# Designing a minibinder against an IS110 family transposase

The target was an IS110 family transposase from Eggerthellaceae.

Target sequence: MNKVDIAPFEVFCGIDVGKTSNHIVALDRYDDKPLINRKVPQEEAEIRAALEEAGDFGLALVIVDQFGAFGRLVVGVAKSMDIPVAHMSPRRFRQVAETYGEDKFDEKDAYILADASRTTPRNIEFVGNRAESMAEIKVLSSRRDDIVEE

Starting binder: SLEEEAKELHREVRDLRREARREKKKGGSISDDEFEQLLEIMKMRDELFEKIKKGENEEEAKEMIKELREMIKEFKELLEEVKQ

Here is the predicted structure of the unmutated complex.
């Protein structure tokens, strides 16, 4: 079971994966106002720039609604940057989304991914095998080691 | 409200972390002990939000806010010395 311990993370990047672009919403742990809220093309440099911006605010976790097909690029970029990636299944997403009201807006799904993950992490699982996920958490989750990592 | 005060303090903590990491990347003189102080500040912030979330003992949360403010003030002074 690849359950996520969110205690180490300061920034939660919800990524609503689309065919030609992704919508990225980055939330920190406690503030309601997004650090990032924008549409990002399916291009490595643009995705990397957005995730670098998110990581400047704190240790980041990426949460995607899909990690195959159109999600392969964003997941690949995040992993290349040593940013852990979690997934919220479509079933879990639909259940969670019911608590966010009926309004529709462009960033809603990305916002829900980020907000629900920072508040109710039982709904997400790391993308990868259990041993690899735990090693990634251990390496990336040490707030004390922020001083020695560059 | 207590939640609003806690969020203001959180934003200060977030900004301090960014600034401290920036100074370290510049080859600044921020020591491991000073980064440990920042980690204690972040821990106190997390505990404060847990206390507020549970809604228990409002007076304890108020005392935690005072303590966190002092810890933040002391760390800001350390950062100003490093930047000079």
């Amino acid at each position: 079971m690849n359950k996520v311990d969110i205690a180490p993370f300061e920034v939660f990047c919800g990524i609503d994966v689309g065919k030609t672009s992704n919508h990225i919403v980055a939330l920190d742990r406690y503030d309601d106002k997004p650090l990032i809220n924008r549409k990002v093309p399916q291009e490595e440099a643009e995705i990397r720039a957005a995730l670098e911006e998110a990581g400047d605010f704190g240790l980041a976790l990426v949460i995607v609604d899909q990690f195959g097909a159109f999600g392969r690029l964003v997941v690949g970029v995040a992993k290349s940057m040593d940013i852990p990636v979690a997934h919220m299944s479509p079933r879990r997403f639909r259940q969670v989304a019911e608590t966010y009201g009926e309004d529709k807006f462009d960033e809603k799904d990305a916002y829900i991914l980020a907000d629900a993950s920072r508040t109710t992490p039982r709904n997400i699982e790391f993308v990868g095998n259990r041993a690899e996920s735990m090693a990634e958490i251990k390496v990336l989750s040490s707030r004390r080691d922020d001083i020695v990592e560059e | 409200s207590l939640e609003e005060e806690a969020k203001e303090l959180h934003r200060e903590v977030r900004d301090l972390r960014r600034e401290a990491r920036r100074e370290k990347k510049k080859g600044g003189s921020i020591s491991d002990d000073e980064f440990e102080q920042l980690l204690e500040i972040m821990k106190m912030r997390d505990e404060l939000f847990e206390k507020i979330k549970k809604g228990e003992n409002e007076e304890e949360a108020k005392e935690m806010i005072k303590e966190l403010r002092e810890m933040i003030k002391e760390f800001k002074e350390l950062l100003e010395e490093v930047k000079q």

However plausible they look, all structures and binding effects described here were computed rather than measured.

## 1. H10D/E36Y

In the starting binder, H10 on helix 1 hydrogen-bonded to target D28 and lay against target Y30, while E36 on helix 2 formed a salt bridge with target R144. For this binder, H10D/E36Y was predicted to hinder binding severely, so the start remained the running best.

The mutant could not be placed reliably on the target. Aspartate beside target D28 may have been repelled, though the substitution at 36 could also have contributed.

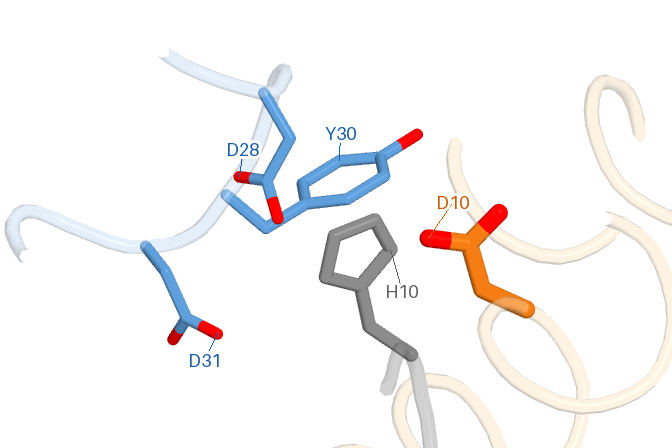
H10D with target D28, Y30 and D31, showing the old side chain in gray, the new in orange and the target's residues in blue. Dashes in these pictures mark polar contacts in a single prediction; the text goes by what most predictions agree on, which may be fewer bonds.

## 2. R17Y/R21K

On helix 1, R17 touched target G58 and paired with target D146, which R21 only grazed. With R17Y/R21K introduced, predicted binding improved, and this became the running best.

The binder shifted, setting Y17 against target D56, F57 and G58, while K21 hydrogen-bonded to the backbone of target G55. A broad aromatic ring plausibly suited this helix end, offsetting packing lost against target D28 and I147, but neither substitution was tested alone.

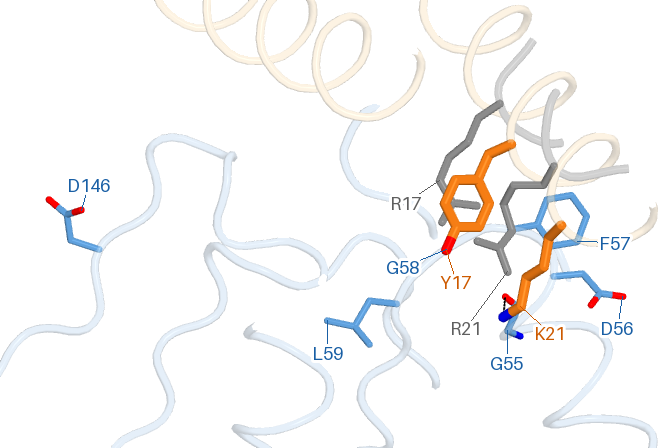
R17Y/R21K with target G55 through L59 and D146.

## 3. D32Q/L39F

Binder D32 and L39, both on helix 2, had no consistent target contact in the running best. The D32Q/L39F mutant's modelled grip was about as tight as before, and it was not kept.

In a shifted pose, F39 rested on target I147 and Q32 brushed it. Reaching that hydrophobic side chain apparently brought little net benefit.

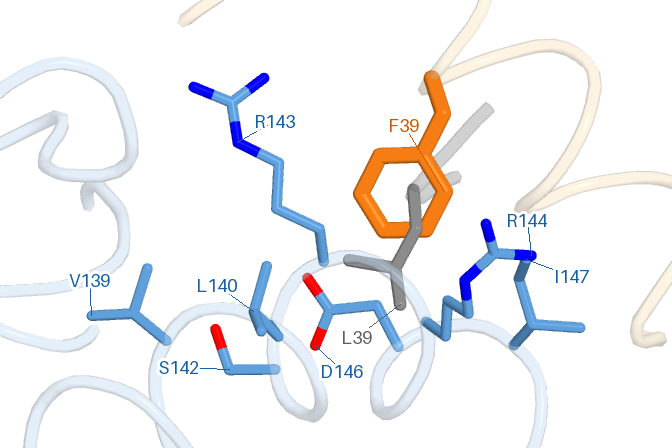
L39F with target V139, R143, I147 and their neighbors.

## 4. Y17F/R18D

Helix 1 residues Y17 and R18 both lay against target D56 and F57, with Y17 also reaching target G58. The prediction for Y17F/R18D against the target was strongly unfavorable, and the running best stood.

F17 moved onto target G58 and L59, D18 touched only target D56, and binder K25 lost its salt bridge to that aspartate. Bringing two negative charges together was a likely cause, although losing the tyrosine hydroxyl may also have mattered.

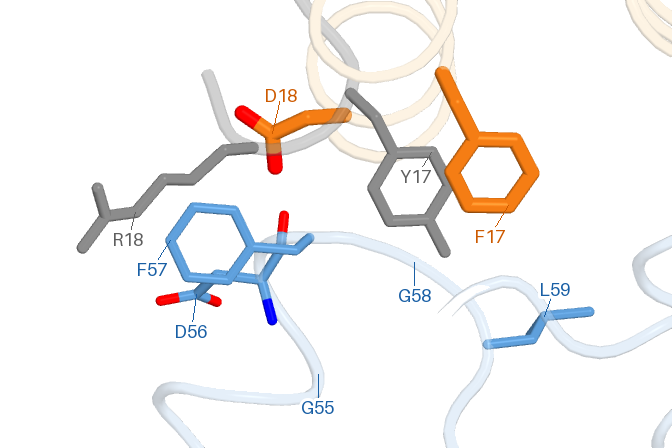
Y17F/R18D with target G55 through L59.

## 5. R45N/E47D/F49L

On helix 2, R45 formed a salt bridge with target E10 and joined F49 against target Y30, while E47 had no regular partner. Given R45N/E47D/F49L, binding was expected to diminish, so the mutant was dropped.

L49 still touched target Y30, but N45 held neither of the arginine's contacts, and the shifted binder lost H10's packing on target D28. Short, neutral asparagine probably could not replace arginine's reach and charge.

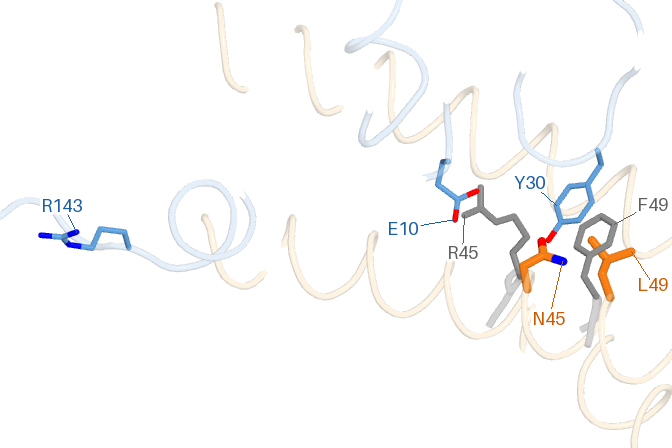
R45N/F49L with target E10, Y30 and R143.

## 6. R14L/Y17Q/R18K

R14 on helix 1 formed salt bridges with target D28 and D31 and leaned on target L35 and F57. Binder Y17 and R18 covered the patch around target D56 and F57. For this binder, R14L/Y17Q/R18K was computed to hinder binding greatly and was discarded.

No dependable pose emerged. Removing the charge at 14 and the ring at 17 plausibly weakened adjacent anchors together.

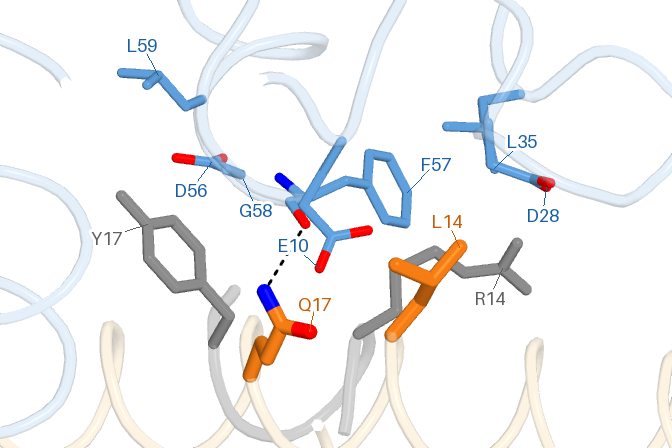
R14L/Y17Q with target D28, L35 and D56 through L59.

## 7. L39F/M42Q

On helix 2, L39 had no lasting target contact and M42 rested against target E10. Once L39F/M42Q was introduced, modelled binding improved, giving a new running best.

F39 met target K138 and V139, while Q42 stayed against target E10 and hydrogen-bonded to target K138. The pose shifted, restoring R14's packing on target D28 and adding contacts with target D145 and D146. Glutamine's polar amide may have suited these charged neighbors. L39F had brought no gain alongside D32Q, which hinted at a role for Q42 without isolating it.

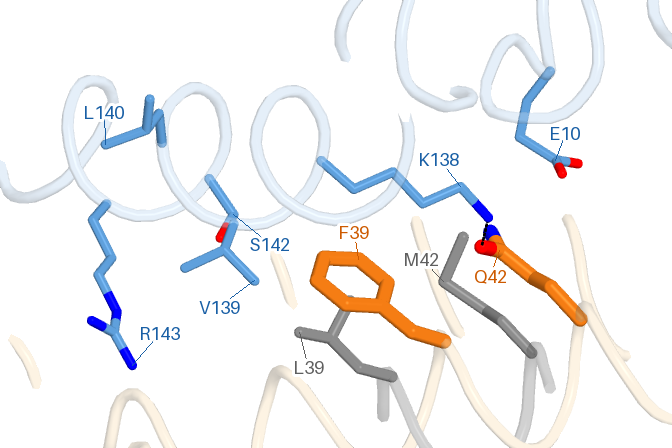
L39F/M42Q with target E10, K138 and V139.

## 8. K7L/K51M/M64K

K7 on helix 1 only skimmed target Y30, and neither K51 on helix 2 nor M64 on helix 3 engaged the target consistently. The K7L/K51M/M64K mutant's predicted grip was tighter than before, and it became the running best.

L7 settled against target Y30 and D31, while M51 and K64 stayed out of the interface. Leucine against an aromatic ring offered the simplest explanation, though the other substitutions could have acted through the binder's fold.

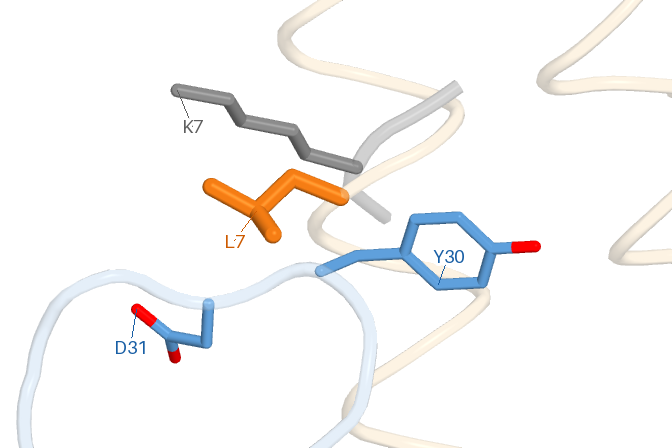
K7L with target Y30 and D31.

## 9. R14F/K24A

On helix 1, R14 paired with target D28 and D31 and touched target L35 and F57, whereas K24 had no stable contact. R14F/K24A was computed to be highly unfavorable for binding and was not carried forward.

In the altered pose, F14 nestled among target E10, V11, D28, L35 and F57, and A24 remained unengaged. The salt bridges were gone, suggesting that broader packing could not replace a positive charge here.

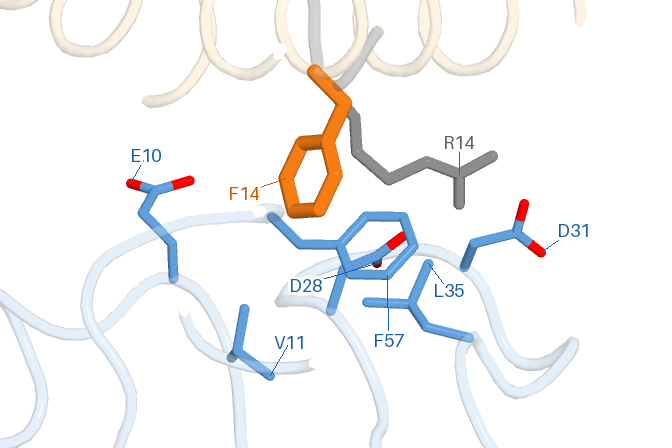
R14F with target E10, V11, D28, D31, L35 and F57.

## 10. F35Y/Q42V

On helix 2, F35 lacked a regular target partner and Q42 lay against target E10. Given F35Y/Q42V, weaker binding was expected, and the running best stayed.

Y35 found no partner either, and V42 scarcely reached target E10. As the binder moved, Y17 left target D56 and F57 for target E10. Valine, short and poorly suited to helices, may have supported this contact less well.

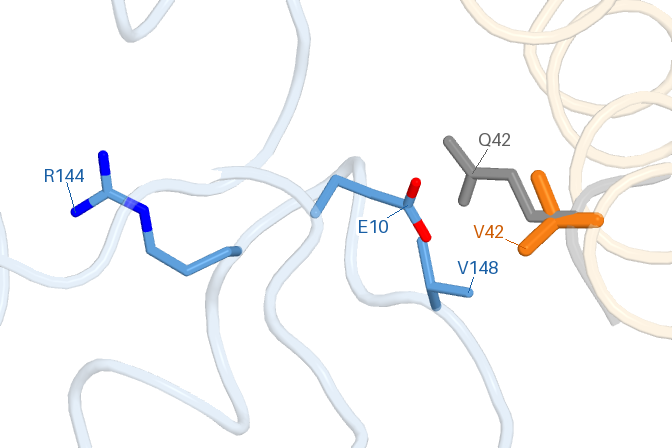
Q42V with target E10, R144 and V148.

## 11. L7H/D32W/Q42R

L7 on helix 1 touched target Y30 and D31. On helix 2, binder D32 had no persistent contact and Q42 met target E10. For this binder, L7H/D32W/Q42R was predicted to hinder binding sharply and was set aside.

H7 kept only target Y30, but W32 lay against target R143 and I147, and R42 gained a salt bridge with target E10. These mostly attractive-looking contacts did not explain the large decline.

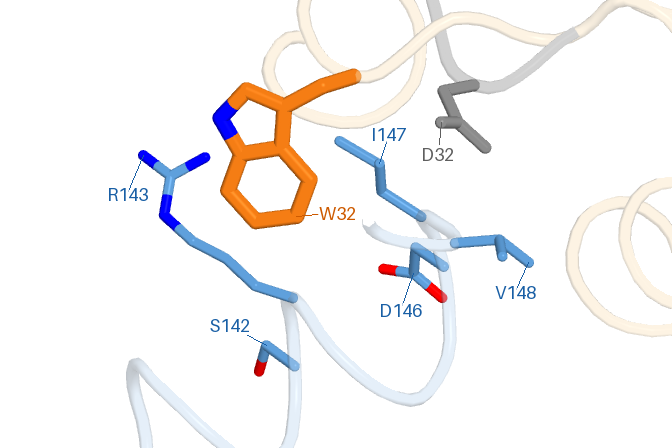
D32W with target R143, I147 and nearby residues.

## 12. K21N/R45M

K21 on helix 1 hydrogen-bonded to the backbone of target G55. R45 on helix 2 paired with target E10 and touched target Y30, close to the positive target R29. With K21N/R45M introduced, computed binding weakened greatly, leaving the running best unchanged.

The pose moved, N21 only brushed target G55 and D56, and M45 disengaged. Losing two long, charged side chains probably cost more than any relief from repulsion by target R29.

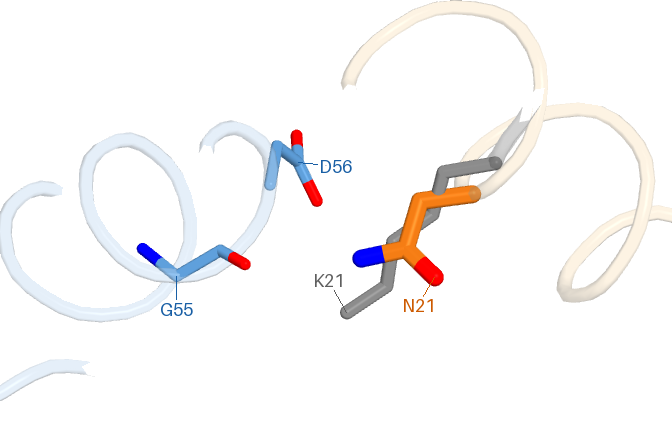
K21N with target G55 and D56.

## 13. R14A/R18Q

On helix 1, R14 spanned target D28, D31, L35 and F57, and R18 lay along target D56 and F57. The R14A/R18Q mutant's modelled grip was far looser than before, so it was dropped.

A14 made no lasting contact, Q18 retained only target F57, and Q42 left target E10 as the binder shifted. Alanine offered neither charge nor reach, which likely explained part of the loss.

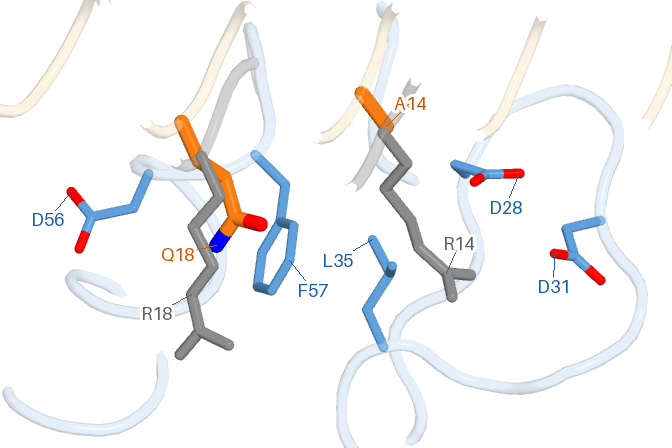
R14A/R18Q with target D28, D31, L35, D56 and F57.

## 14. R11Y/Q42L/F75L

R11 on helix 1 formed a salt bridge with target D31, Q42 on helix 2 touched target E10, and F75 on helix 3 sat outside the interface. The prediction for R11Y/Q42L/F75L was very unfavorable, and the running best held.

Y11 hydrogen-bonded to target D31, L42 hardly met target E10, and L75 stayed uninvolved. Binder R14 also lost its bridge to target D31, and R18 left target D56. Depriving target D31 of both arginine partners may have been costly.

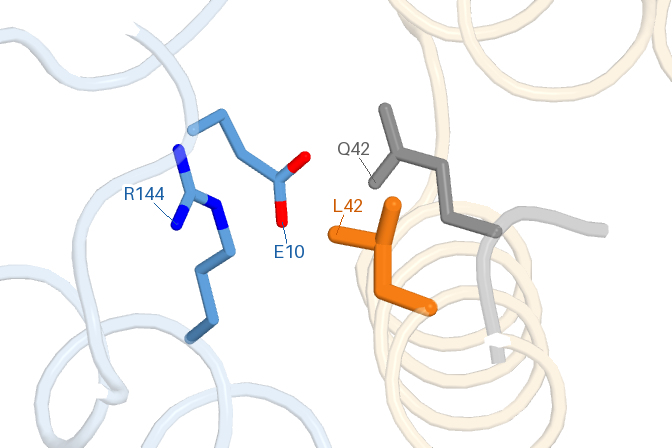
Q42L with target E10 and R144.

## 15. H10R/E36D

H10 on helix 1 hydrogen-bonded to target D28 and rested on target Y30, while E36 on helix 2 no longer had a regular partner. Given H10R/E36D, binding was expected to be much diminished, and the mutant was rejected.

Its placement was too uncertain to assign contacts. Since mutants with either charge at position 10 fared badly, histidine's compact ring may have been what mattered, although both also changed binder E36.

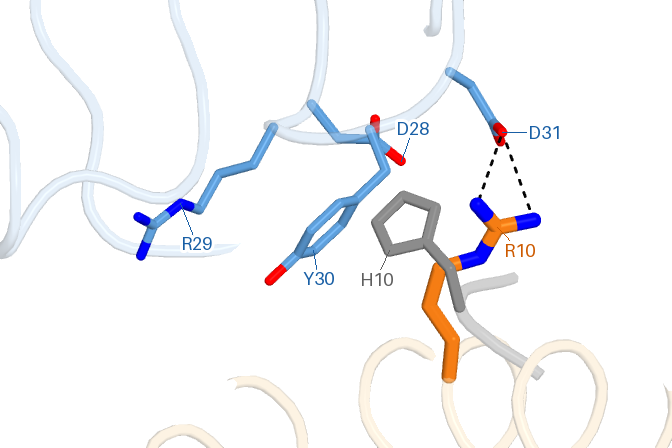
H10R with target D28 through D31.

## 16. R14I/R18T/R45P

On helix 1, R14 bridged target D28 and D31, and R18 touched target D56 and F57. On helix 2, R45 engaged target E10 and Y30. For this binder, R14I/R18T/R45P was predicted to hinder binding severely and was not kept.

No trustworthy pose was found. Removing these arginines probably stripped away attraction to the acidic surface, and proline may also have disrupted helix 2.

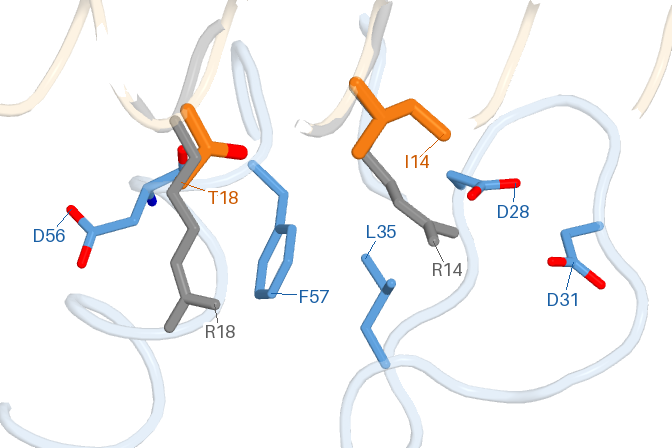
R14I/R18T, overlaid on the running best's pose, with target D28, D31, L35, D56 and F57.

## The final design

The overall best was mutant 8, carrying K7L/R17Y/R21K/L39F/M42Q/K51M/M64K. It was predicted to bind far better than the start, with a confidently modelled interface.

Final sequence: SLEEEALELHREVRDLYREAKREKKKGGSISDDEFEQLFEIQKMRDELFEMIKKGENEEEAKEKIKELREMIKEFKELLEEVKQ

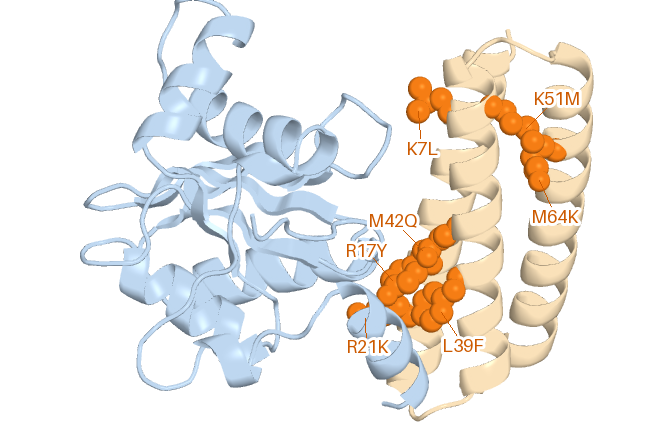
The final complex, with the target in pale blue, the binder in pale orange and side chains that differ from the start as orange spheres.

## What this target wants from a binder

The predictions favored a helix 1 that combined positive charge with close packing. Around target D28, Y30 and D31, that meant leucine at binder position 7, histidine at 10, and arginines at 11 and 14. Around target G55 through G58, it meant tyrosine at 17, arginine at 18, and lysines at 21 and 25.

On helix 2, they favored Q42 and R45 against target E10, with R45, D46 and F49 gathered around target Y30 and D46 also pairing with target R29. Binder F39 was retained, but its contacts did not persist in the final interface.

Because substitutions always came in groups, these preferences remained inferences. The predictions argued against removing the interface arginines, replacing H10, placing acidic residues beside target D28 or D56, or using valine, leucine or arginine at 42. Extra contacts alone did not ensure better predicted binding, particularly when existing salt bridges were lost.